Nanobody edits against a Bacillus 3D domain-containing protein

An aspartate held between a glycine and a threonine is the most distinctive feature of this site: a negative charge set among small loop residues. The target is a 3D domain-containing protein from the Bacillus cereus group, and the binder is a nanobody of 126 residues. Every structure and every binding outcome below is a computed inference, not an observation.

Target sequence: KEEERVKKIAKAKEEEKAREIAKAKEEEKTREIEKAKEEERAKEVSKNNIQSAKRELTVVATAYTADPSENGTYGGRVLTAMGHDLTANPNMRIIAVDPKVIPLGSKVWVEGYGEAIAGDTGSAIKGNRIDVLMGSKSKAMNWGRQTVKVKIL
Starting binder sequence: QVQLQESGGGLVQAGGSLTLSCAVSGLISSIESTGWFRQAPGKEREFVAAIMGSDGSTYYTDSVKGRFTISRDNAKNTVFLQMNSLKPEDTAVYYCAARVPISDYPPGPHPYYLYWGQGTQVTVSS

Computed backbone of the complex, before any changes:
Amino acid sequence: KEEERVKKIAKAKEEEKAREIAKAKEEEKTREIEKAKEEERAKEVSKNNIQSAKRELTVVATAYTADPSENGTYGGRVLTAMGHDLTANPNMRIIAVDPKVIPLGSKVWVEGYGEAIAGDTGSAIKGNRIDVLMGSKSKAMNWGRQTVKVKIL
Amino acid sequence: QVQLQESGGGLVQAGGSLTLSCAVSGLISSIESTGWFRQAPGKEREFVAAIMGSDGSTYYTDSVKGRFTISRDNAKNTVFLQMNSLKPEDTAVYYCAARVPISDYPPGPHPYYLYWGQGTQVTVSS
Repeated sequence: KEEERVKKIAKAKEEEKAREIAKAKEEEKTREIEKAKEEERAKEVSKNNIQSAKRELTVVATAYTADPSENGTYGGRVLTAMGHDLTANPNMRIIAVDPKVIPLGSKVWVEGYGEAIAGDTGSAIKGNRIDVLMGSKSKAMNWGRQTVKVKIL
Repeated sequence: QVQLQESGGGLVQAGGSLTLSCAVSGLISSIESTGWFRQAPGKEREFVAAIMGSDGSTYYTDSVKGRFTISRDNAKNTVFLQMNSLKPEDTAVYYCAARVPISDYPPGPHPYYLYWGQGTQVTVSS
């Protein structure tokens, strides 16, 4: 009678554990599905924005970094013209532009780089010229200097 | 080598106006542009406006367009932010900052906001 009671409790605990494991797996699966849906929605929004771009231009594009070892750290952080913290976010999708050609704050698509914000300027970045932010010197060197299309979204 | 000091902050009623000043001294000829930023409690510092030293072009964040005007004294020693139609959402510490090219530093043709003022509090009451 006591042995039968112990077996019943042990079975109930096993079943509870199994339900908890199944619930955890279902929750993990749900998070993965929701992440995948979010990623797909982001891709579709990007595709639609590119297709409906306001205008297109051709520019010479070089690359730059915000790596403190490459640029120095003078009095704090490396910030874009619009105040983005590149020291904290060296892989941010930001480009430097001539504001007379591409207004600061514009959302753009850059061939070979992707969607970005025109959030920065540079003393040498004038006319149909841009500078794309890269996370490292090696990535910037691999980008090199290229003629690319830019679509203002 | 560049010093910035904000002034003109204070308490103002919603709908009111306030003019911030940024006195600039030191090596002024090195400044590519001057900007205003603001930081509300619990929020990240955000860009408000900038004026380019080369041609006086101005740029504004969307939430202040039409209400705020950045300008520069002809002597080029003082940058102003005229704030009109103030809203409680404009309450923040406002900082001016000078952006300089660092041709005298390790490679990077890019100007940086190297010099910042201490900030001036603007409080907009409803």

Residues are numbered sequentially along each chain. The aspartate is the target's D120. Around it lie the loop residues E70 to Y74, L79 to G83, P99, K100, L104 and T121 to A124. In the starting design, the binder's R99 forms a salt bridge with D120, its D55 forms another with K100, and its framework residues F37 and F47 pack on G83 and M82. Each candidate below is made from the best design so far and compared with it.

1. The candidate carries two edits, M52→F in CDR2 and Y113→W in CDR3. The binder's M52 has no steady contact with the target. Its Y113 packs on the target's L79 and A81 and hydrogen-bonds to the backbone of A81. What verdict would you give M52→F with Y113→W for binding the target?
Result: Favourable; predicted binding goes up by a large margin, and both edits are carried forward. F52 now packs on P99, L104 and T121. W113 keeps L79 and hydrogen-bonds to the backbone of T80. The pose also shifts, and the binder's Y59 gains a hydrogen bond to the backbone of A81. An aromatic ring probably suits the nonpolar P99 and L104, but the two edits came together, so neither can claim the gain.

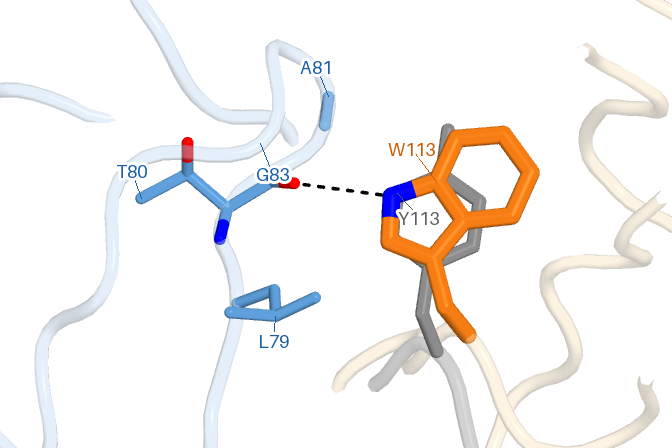
Close-up of Y113→W, with the old side chain in gray, the new one in orange and the target's L79, T80, A81 and G83 in blue. Only one of the repeated predictions is pictured each time, with dashes for its possible hydrogen bonds; some don't hold up in repeat predictions, and the text doesn't count them.

2. The candidate carries one edit, L114→G in CDR3. The binder's L114 only grazes the target's Y74. Gain, loss or no change from L114→G?
Result: Gain, a plain one by prediction, and G114 is carried forward. G114 still only grazes Y74. The new contacts appear elsewhere in the loop: the binder's I102 packs on N71 and G72, and its H110 hydrogen-bonds to D131. Glycine is far smaller than leucine, and the space it frees may let the loop settle closer.

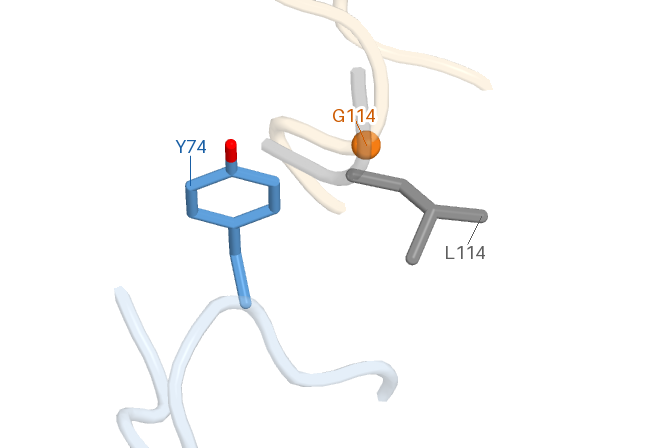
Close-up of L114→G, with the target's Y74.

3. The candidate carries S54→D in CDR2, and I102→M and H110→R in CDR3. The binder's S54 has no steady contact. Its I102 packs on the target's N71 and G72. Its H110 packs on Y64, G122 and D131 and hydrogen-bonds to D131 and to the backbone of T121. Say what the three edits do to the interaction with the target.
Result: They plainly tighten the predicted interaction, and all three are carried forward. D54 forms a salt bridge with K100, M102 keeps G72, and R110 keeps Y64 while exchanging its other contacts for a hydrogen bond to N71. Opposite charges at D54 and K100 are a likely help, though the edits cannot be separated here.

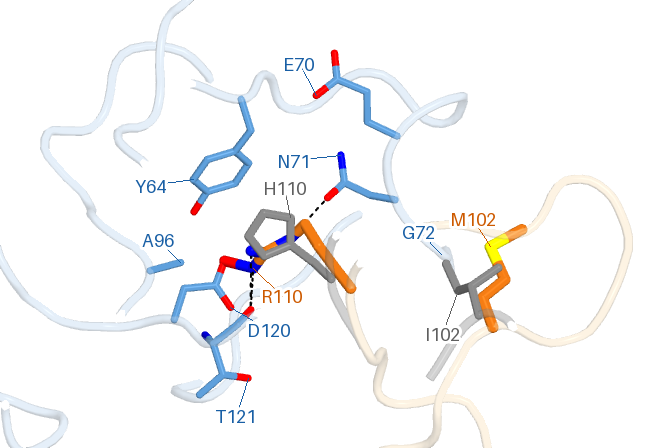
Close-up of H110→R and I102→M, with the target's Y64, E70, N71, G72, A96, D120 and T121.

4. The candidate carries D55→S in CDR2, and P109→I and Y112→N in CDR3. The binder's D55 lightly touches the target's K100. Its P109 packs on E70, and its backbone makes hydrogen bonds to both the backbone and the side chain of S123. Its Y112 packs on G72 and T73. Does the variant still hold onto the target as well as before?
Result: No, it is predicted to hold on far less well, and the best design so far stays. S55 has no steady contact. I109 packs on E70 and N71 but loses S123. N112 keeps G72 and T73 and adds a hydrogen bond to the backbone of G72. The salt bridge between D54 and K100 also disappears. Those lost polar contacts may explain the drop, without showing which edit is to blame.

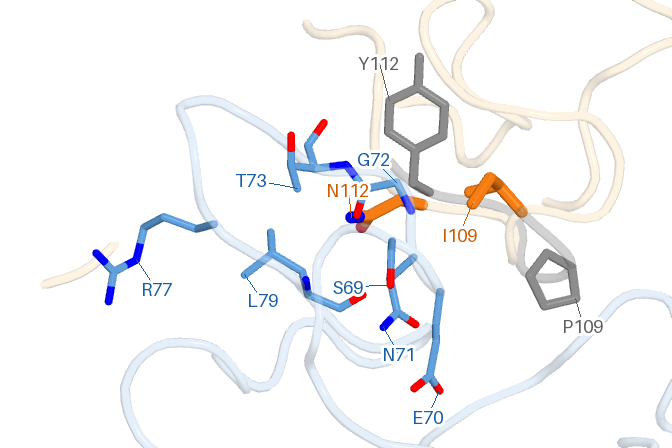
Close-up of P109→I and Y112→N, with the target's S69, E70, N71, G72, T73, R77 and L79.

5. The candidate carries one edit, F52→E in CDR2. The binder's F52 packs on the target's P99 and L104. What verdict would you give F52→E for binding the target?
Result: Unfavourable; predicted binding goes down by a large margin, and F52 stays. E52 has no steady contact, and the binder's E32 and Y59 lose their hydrogen bonds to T121 and to the backbone of A81. A charged side chain is probably a poor match for a nonpolar proline and leucine.

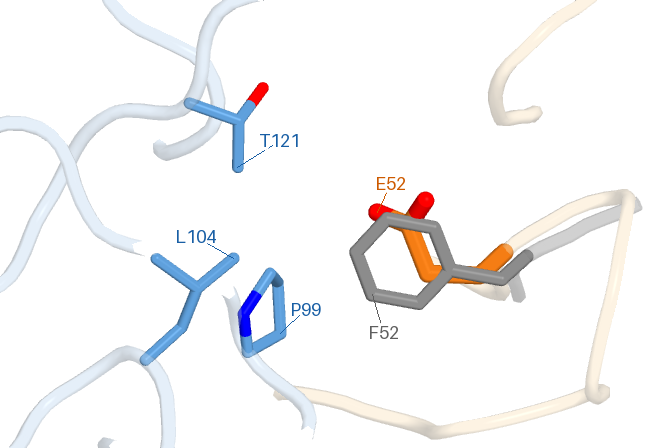
Close-up of F52→E, with the target's P99, L104 and T121.

6. The candidate carries E32→D in CDR1, and M102→R and R110→H in CDR3. The binder's E32 hydrogen-bonds to the target's T121, its M102 packs on G72, and its R110 packs on Y64 and hydrogen-bonds to N71. Gain, loss or no change?
Result: Loss, a large one by prediction, and none of the edits is kept. The model does not settle on a trustworthy arrangement, so there are no new contacts to read and no single edit to blame.

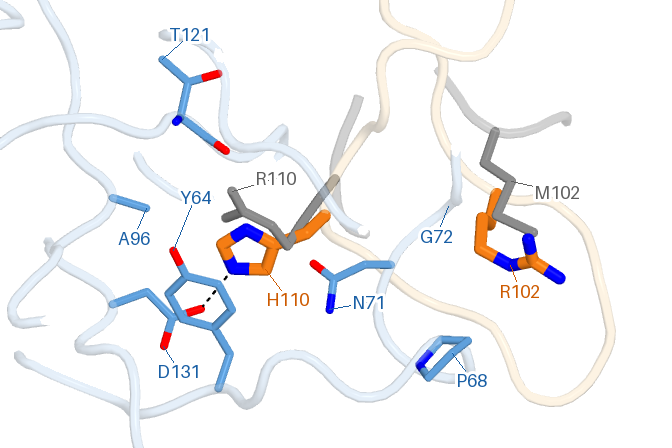
Close-up of R110→H and M102→R, with the target's Y64, P68, N71, G72, A96, T121 and D131.

7. The candidate carries D55→T and Y59→W in CDR2, and G114→A in CDR3. The binder's D55 and G114 only graze the target's K100 and Y74. Its Y59 packs on M82 and L104 and hydrogen-bonds to the backbone of A81. Say what the three edits do to the interaction with the target.
Result: They loosen the predicted interaction by a large margin, and the best design so far stays. T55 packs on K100, W59 keeps every contact of Y59 and adds packing on A81, and A114 has no steady contact. Elsewhere, F52 loses L104 and W113 loses its hydrogen bond to A81. These modest changes do not account for so large a fall.

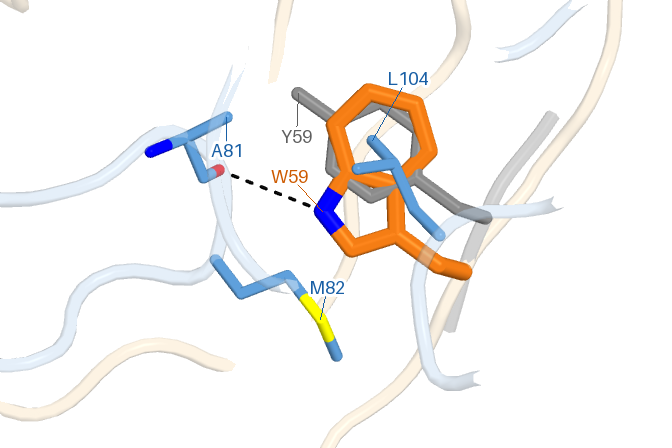
Close-up of Y59→W, with the target's A81, M82 and L104.

8. The candidate carries D54→R in CDR2 and P111→T in CDR3. The binder's D54 forms a salt bridge with the target's K100, and its P111 packs on G122. Does the variant still hold onto the target as well as before?
Result: No, it is predicted to hold on far less well, and neither edit is kept. R54 now sits close to K100, while T111 hydrogen-bonds to T121 and packs on G122 and S123. Two positive charges repel, which probably outweighs what T111 gains, though T111 may have costs of its own.

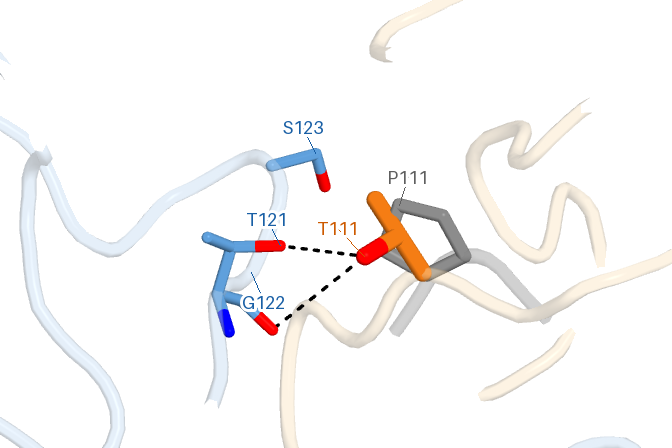
Close-up of P111→T, with the target's T121, G122 and S123.

9. The candidate carries P109→G, R110→S and Y112→H, all in CDR3. The binder's P109 packs on the target's E70 and bonds twice to S123 through its backbone. Its R110 packs on Y64 and hydrogen-bonds to N71, and its Y112 packs on G72 and T73. What verdict would you give the three edits for binding the target?
Result: Unfavourable; predicted binding goes down by a large margin, and the best design so far stays. G109 keeps only one bond to S123, S110 just grazes E70 and N71, and H112 keeps G72 and T73. Smaller side chains at 109 and 110 probably give up useful contact.

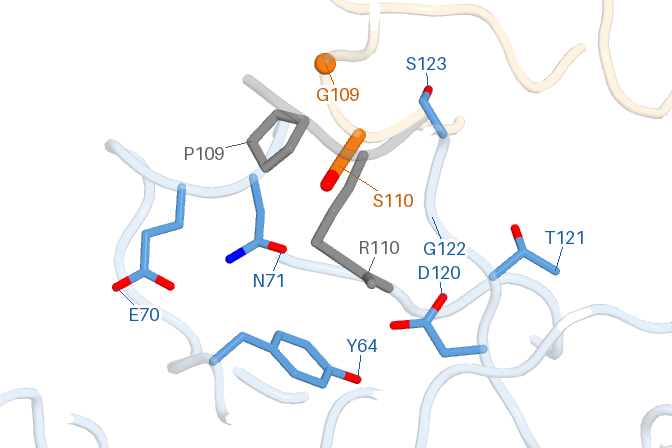
Close-up of R110→S and P109→G, with the target's Y64, E70, N71, D120, T121, G122 and S123.

10. The candidate carries F52→I in CDR2, and R110→K and P111→I in CDR3. The binder's F52 packs on the target's P99 and L104, its R110 packs on Y64 and hydrogen-bonds to N71, and its P111 packs on G122. Gain, loss or no change?
Result: Loss, again a large predicted one, and none of the edits is kept. No reliable placement emerges from the model, so the contacts cannot say which edit matters.

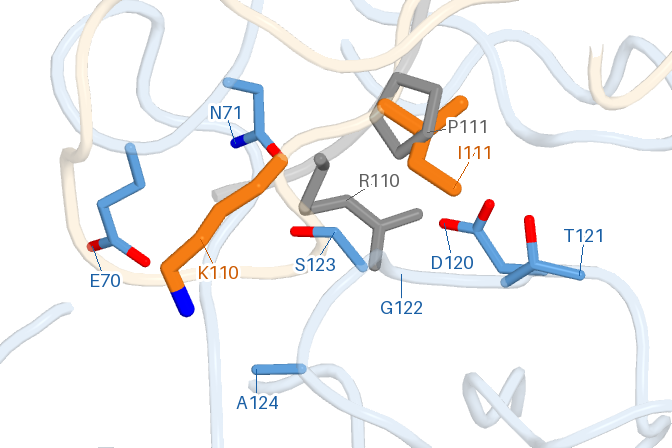
Close-up of R110→K and P111→I, with the target's E70, N71, D120, T121, G122, S123 and A124.

11. The candidate carries Y59→V in CDR2 and R110→H in CDR3. The binder's Y59 packs on the target's M82 and L104 and hydrogen-bonds to the backbone of A81. Its R110 packs on Y64 and hydrogen-bonds to N71. Say what the two edits do to the interaction with the target.
Result: They plainly loosen the predicted interaction, and the best design so far stays. V59 keeps M82 and L104 but not A81, since valine's side chain cannot hydrogen-bond. H110 packs on Y64, T121 and G122 and hydrogen-bonds to D131 and to the backbone of T121. The lost bond at A81 is one likely cause.

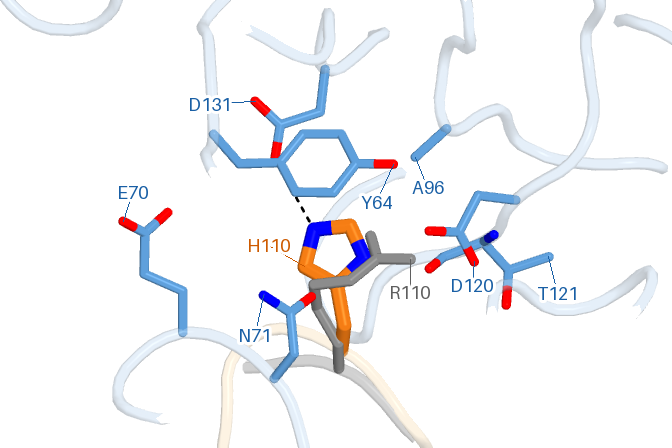
Close-up of R110→H, with the target's Y64, E70, N71, A96, D120, T121 and D131.

12. The candidate carries G108→P and R110→W, both in CDR3. The binder's G108 has no steady contact, and its R110 packs on the target's Y64 and hydrogen-bonds to N71. Does the variant still hold onto the target as well as before?
Result: No, it is predicted to hold on far less well, and neither edit is kept. P108 packs on S123 and A124. W110 packs on Y64, A96, T121, G122 and I125 and hydrogen-bonds to the backbone of T121. The bond to N71 is gone, and P109 loses one of its two to S123. Contact grows overall, so the contacts do not readily explain the result.

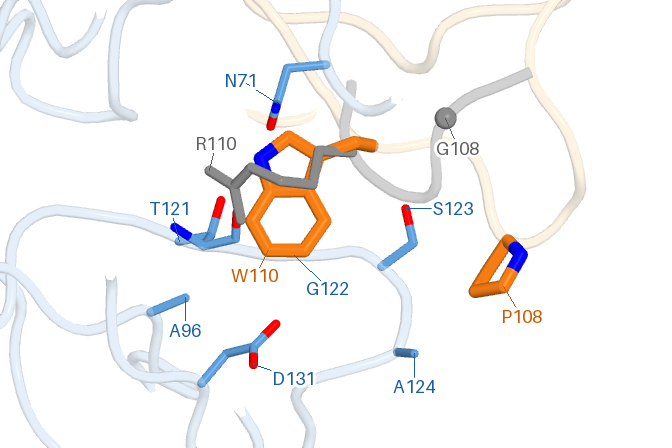
Close-up of R110→W and G108→P, with the target's N71, A96, T121, G122, S123, A124 and D131.

13. The candidate carries one edit, R99→K in CDR3. The binder's R99 forms a salt bridge with the target's D120, hydrogen-bonds to T121 and packs on A81. What verdict would you give R99→K for binding the target?
Result: Unfavourable; predicted binding goes down by a large margin, and R99 stays. The model finds no dependable pose, so no new contacts can be described. Lysine keeps the positive charge, so charge alone is apparently not enough; arginine's larger, richer hydrogen-bonding group probably matters.

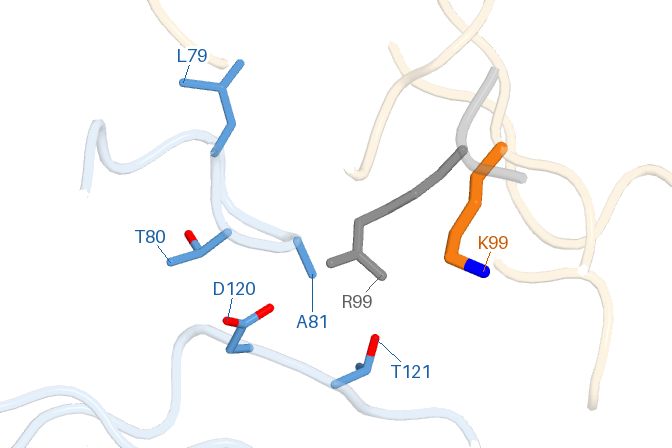
Close-up of R99→K, the variant laid onto the earlier design's pose, with the target's L79, T80, A81, D120 and T121.

14. The candidate carries D55→I in CDR2, and P109→A and Y112→E in CDR3. The binder's D55 grazes the target's K100, its P109 packs on E70 and bonds twice to S123 through its backbone, and its Y112 packs on G72 and T73. Gain, loss or no change?
Result: Loss, a large one by prediction, and the best design so far stays. I55 packs on K100. A109 loses E70 and one bond to S123. E112 packs on G72 and hydrogen-bonds to the backbone of T73. Alanine's smaller size may explain the contact lost at E70, but the three edits cannot be told apart.

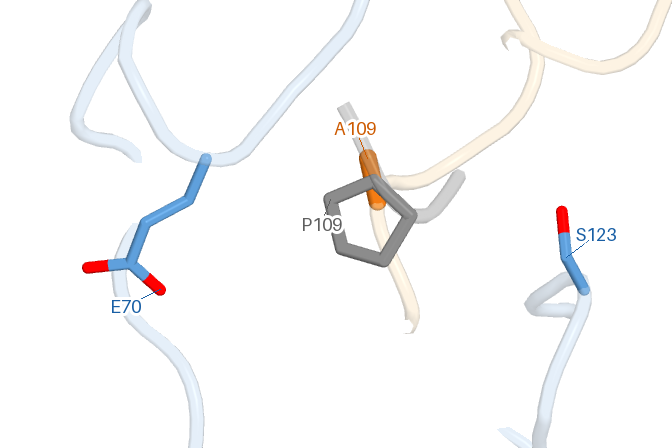
Close-up of P109→A, with the target's E70 and S123.

15. The candidate carries one edit, Y112→H in CDR3. The binder's Y112 packs on the target's G72 and T73. Say what Y112→H does to the interaction with the target.
Result: It loosens the predicted interaction by a large margin, and Y112 stays. H112 still packs on G72 but no longer on T73. Histidine's ring is smaller and more polar than tyrosine's, so it probably covers this spot less well.

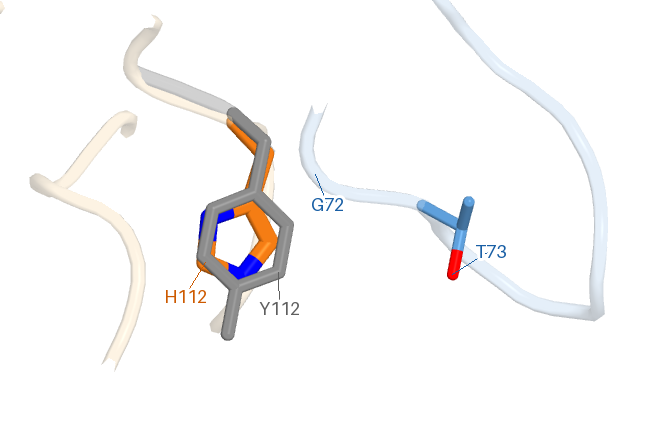
Close-up of Y112→H, with the target's G72 and T73.

16. The candidate carries one edit, M102→L in CDR3. The binder's M102 packs on the target's G72. Does the M102→L variant still hold onto the target as well as before?
Result: Yes, about as well by prediction; with no advantage shown, M102 stays. L102 packs on G72 just as M102 does. The two side chains are similar in size and both nonpolar, which probably makes them interchangeable here.

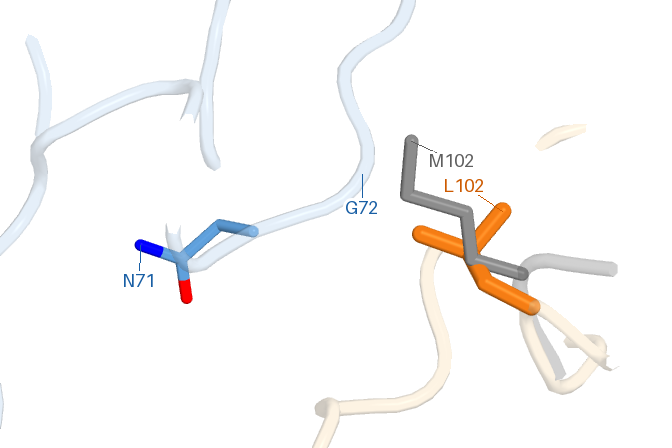
Close-up of M102→L, with the target's N71 and G72.

17. The candidate carries R110→Y and P111→S, both in CDR3. The binder's R110 packs on the target's Y64 and hydrogen-bonds to N71, and its P111 packs on G122. What verdict would you give the two edits for binding the target?
Result: Unfavourable; predicted binding goes down by a large margin, and neither edit is kept. Y110 only grazes G122 and S123. S111 keeps G122 and hydrogen-bonds to the backbone of S123. Y59 loses M82 and its bond to A81. Uncharged tyrosine does not replace arginine's contacts with Y64 and N71, a likely part of the loss.

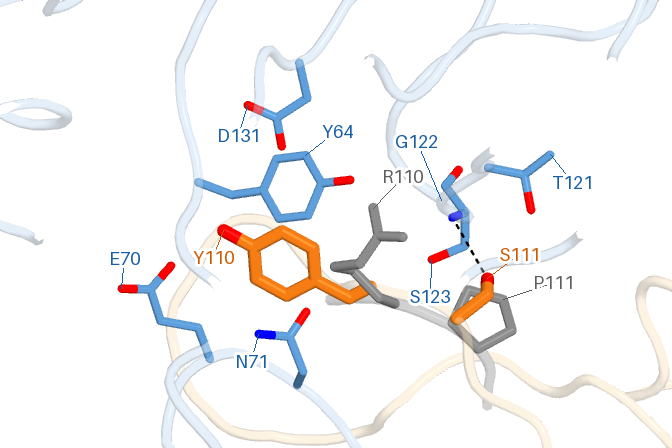
Close-up of R110→Y and P111→S, with the target's Y64, E70, N71, T121, G122, S123 and D131.

The overall best is the design reached in paragraph 3. It differs from the start by M52→F, S54→D, I102→M, H110→R, Y113→W and L114→G, and is predicted to bind far better than the start.

Final binder sequence: QVQLQESGGGLVQAGGSLTLSCAVSGLISSIESTGWFRQAPGKEREFVAAIFGDDGSTYYTDSVKGRFTISRDNAKNTVFLQMNSLKPEDTAVYYCAARVPMSDYPPGPRPYWGYWGQGTQVTVSS

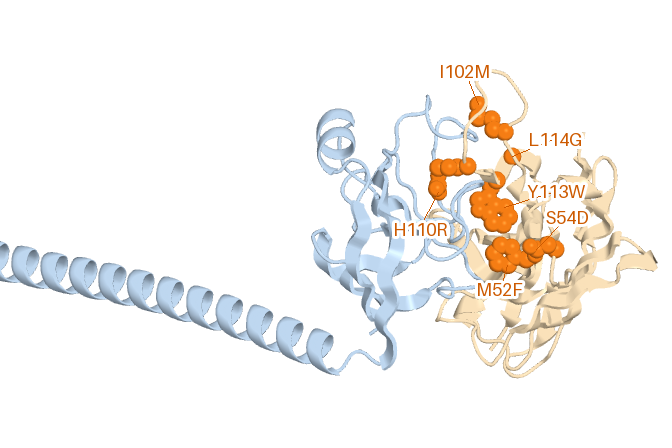
The whole final complex, with the target in pale blue, the binder in pale orange and the side chains that differ from the start as orange spheres.

What does this target want from a binder? The predictions favor three side chains most clearly, because each was replaced alone with a large loss. Position 99 wants arginine, facing D120 and T121; lysine does not substitute. Position 52 wants a nonpolar side chain, here phenylalanine, against P99 and L104; glutamate fails. Position 112 wants tyrosine, over G72 and T73; histidine fails alone, and asparagine and glutamate appear only in losing combinations.

Two more single edits are informative. Position 102 accepts methionine or leucine beside G72, and position 114 does better with glycine than with leucine.

Other lessons are less certain, because the edits came in company. An acid at 54 suits K100, and arginine there invites repulsion. Tyrosine at 59 reaches the backbone of A81, and neither valine nor tryptophan appears in a winning combination. Arginine at 110 and prolines at 109 and 111 outlast every combination that replaces them. Tryptophan at 113 arrived alongside F52, so its own share is unknown.

What to avoid, on these predictions, is a positive charge beside K100, a charged side chain against P99 and L104, and the assumption that more contact means better binding.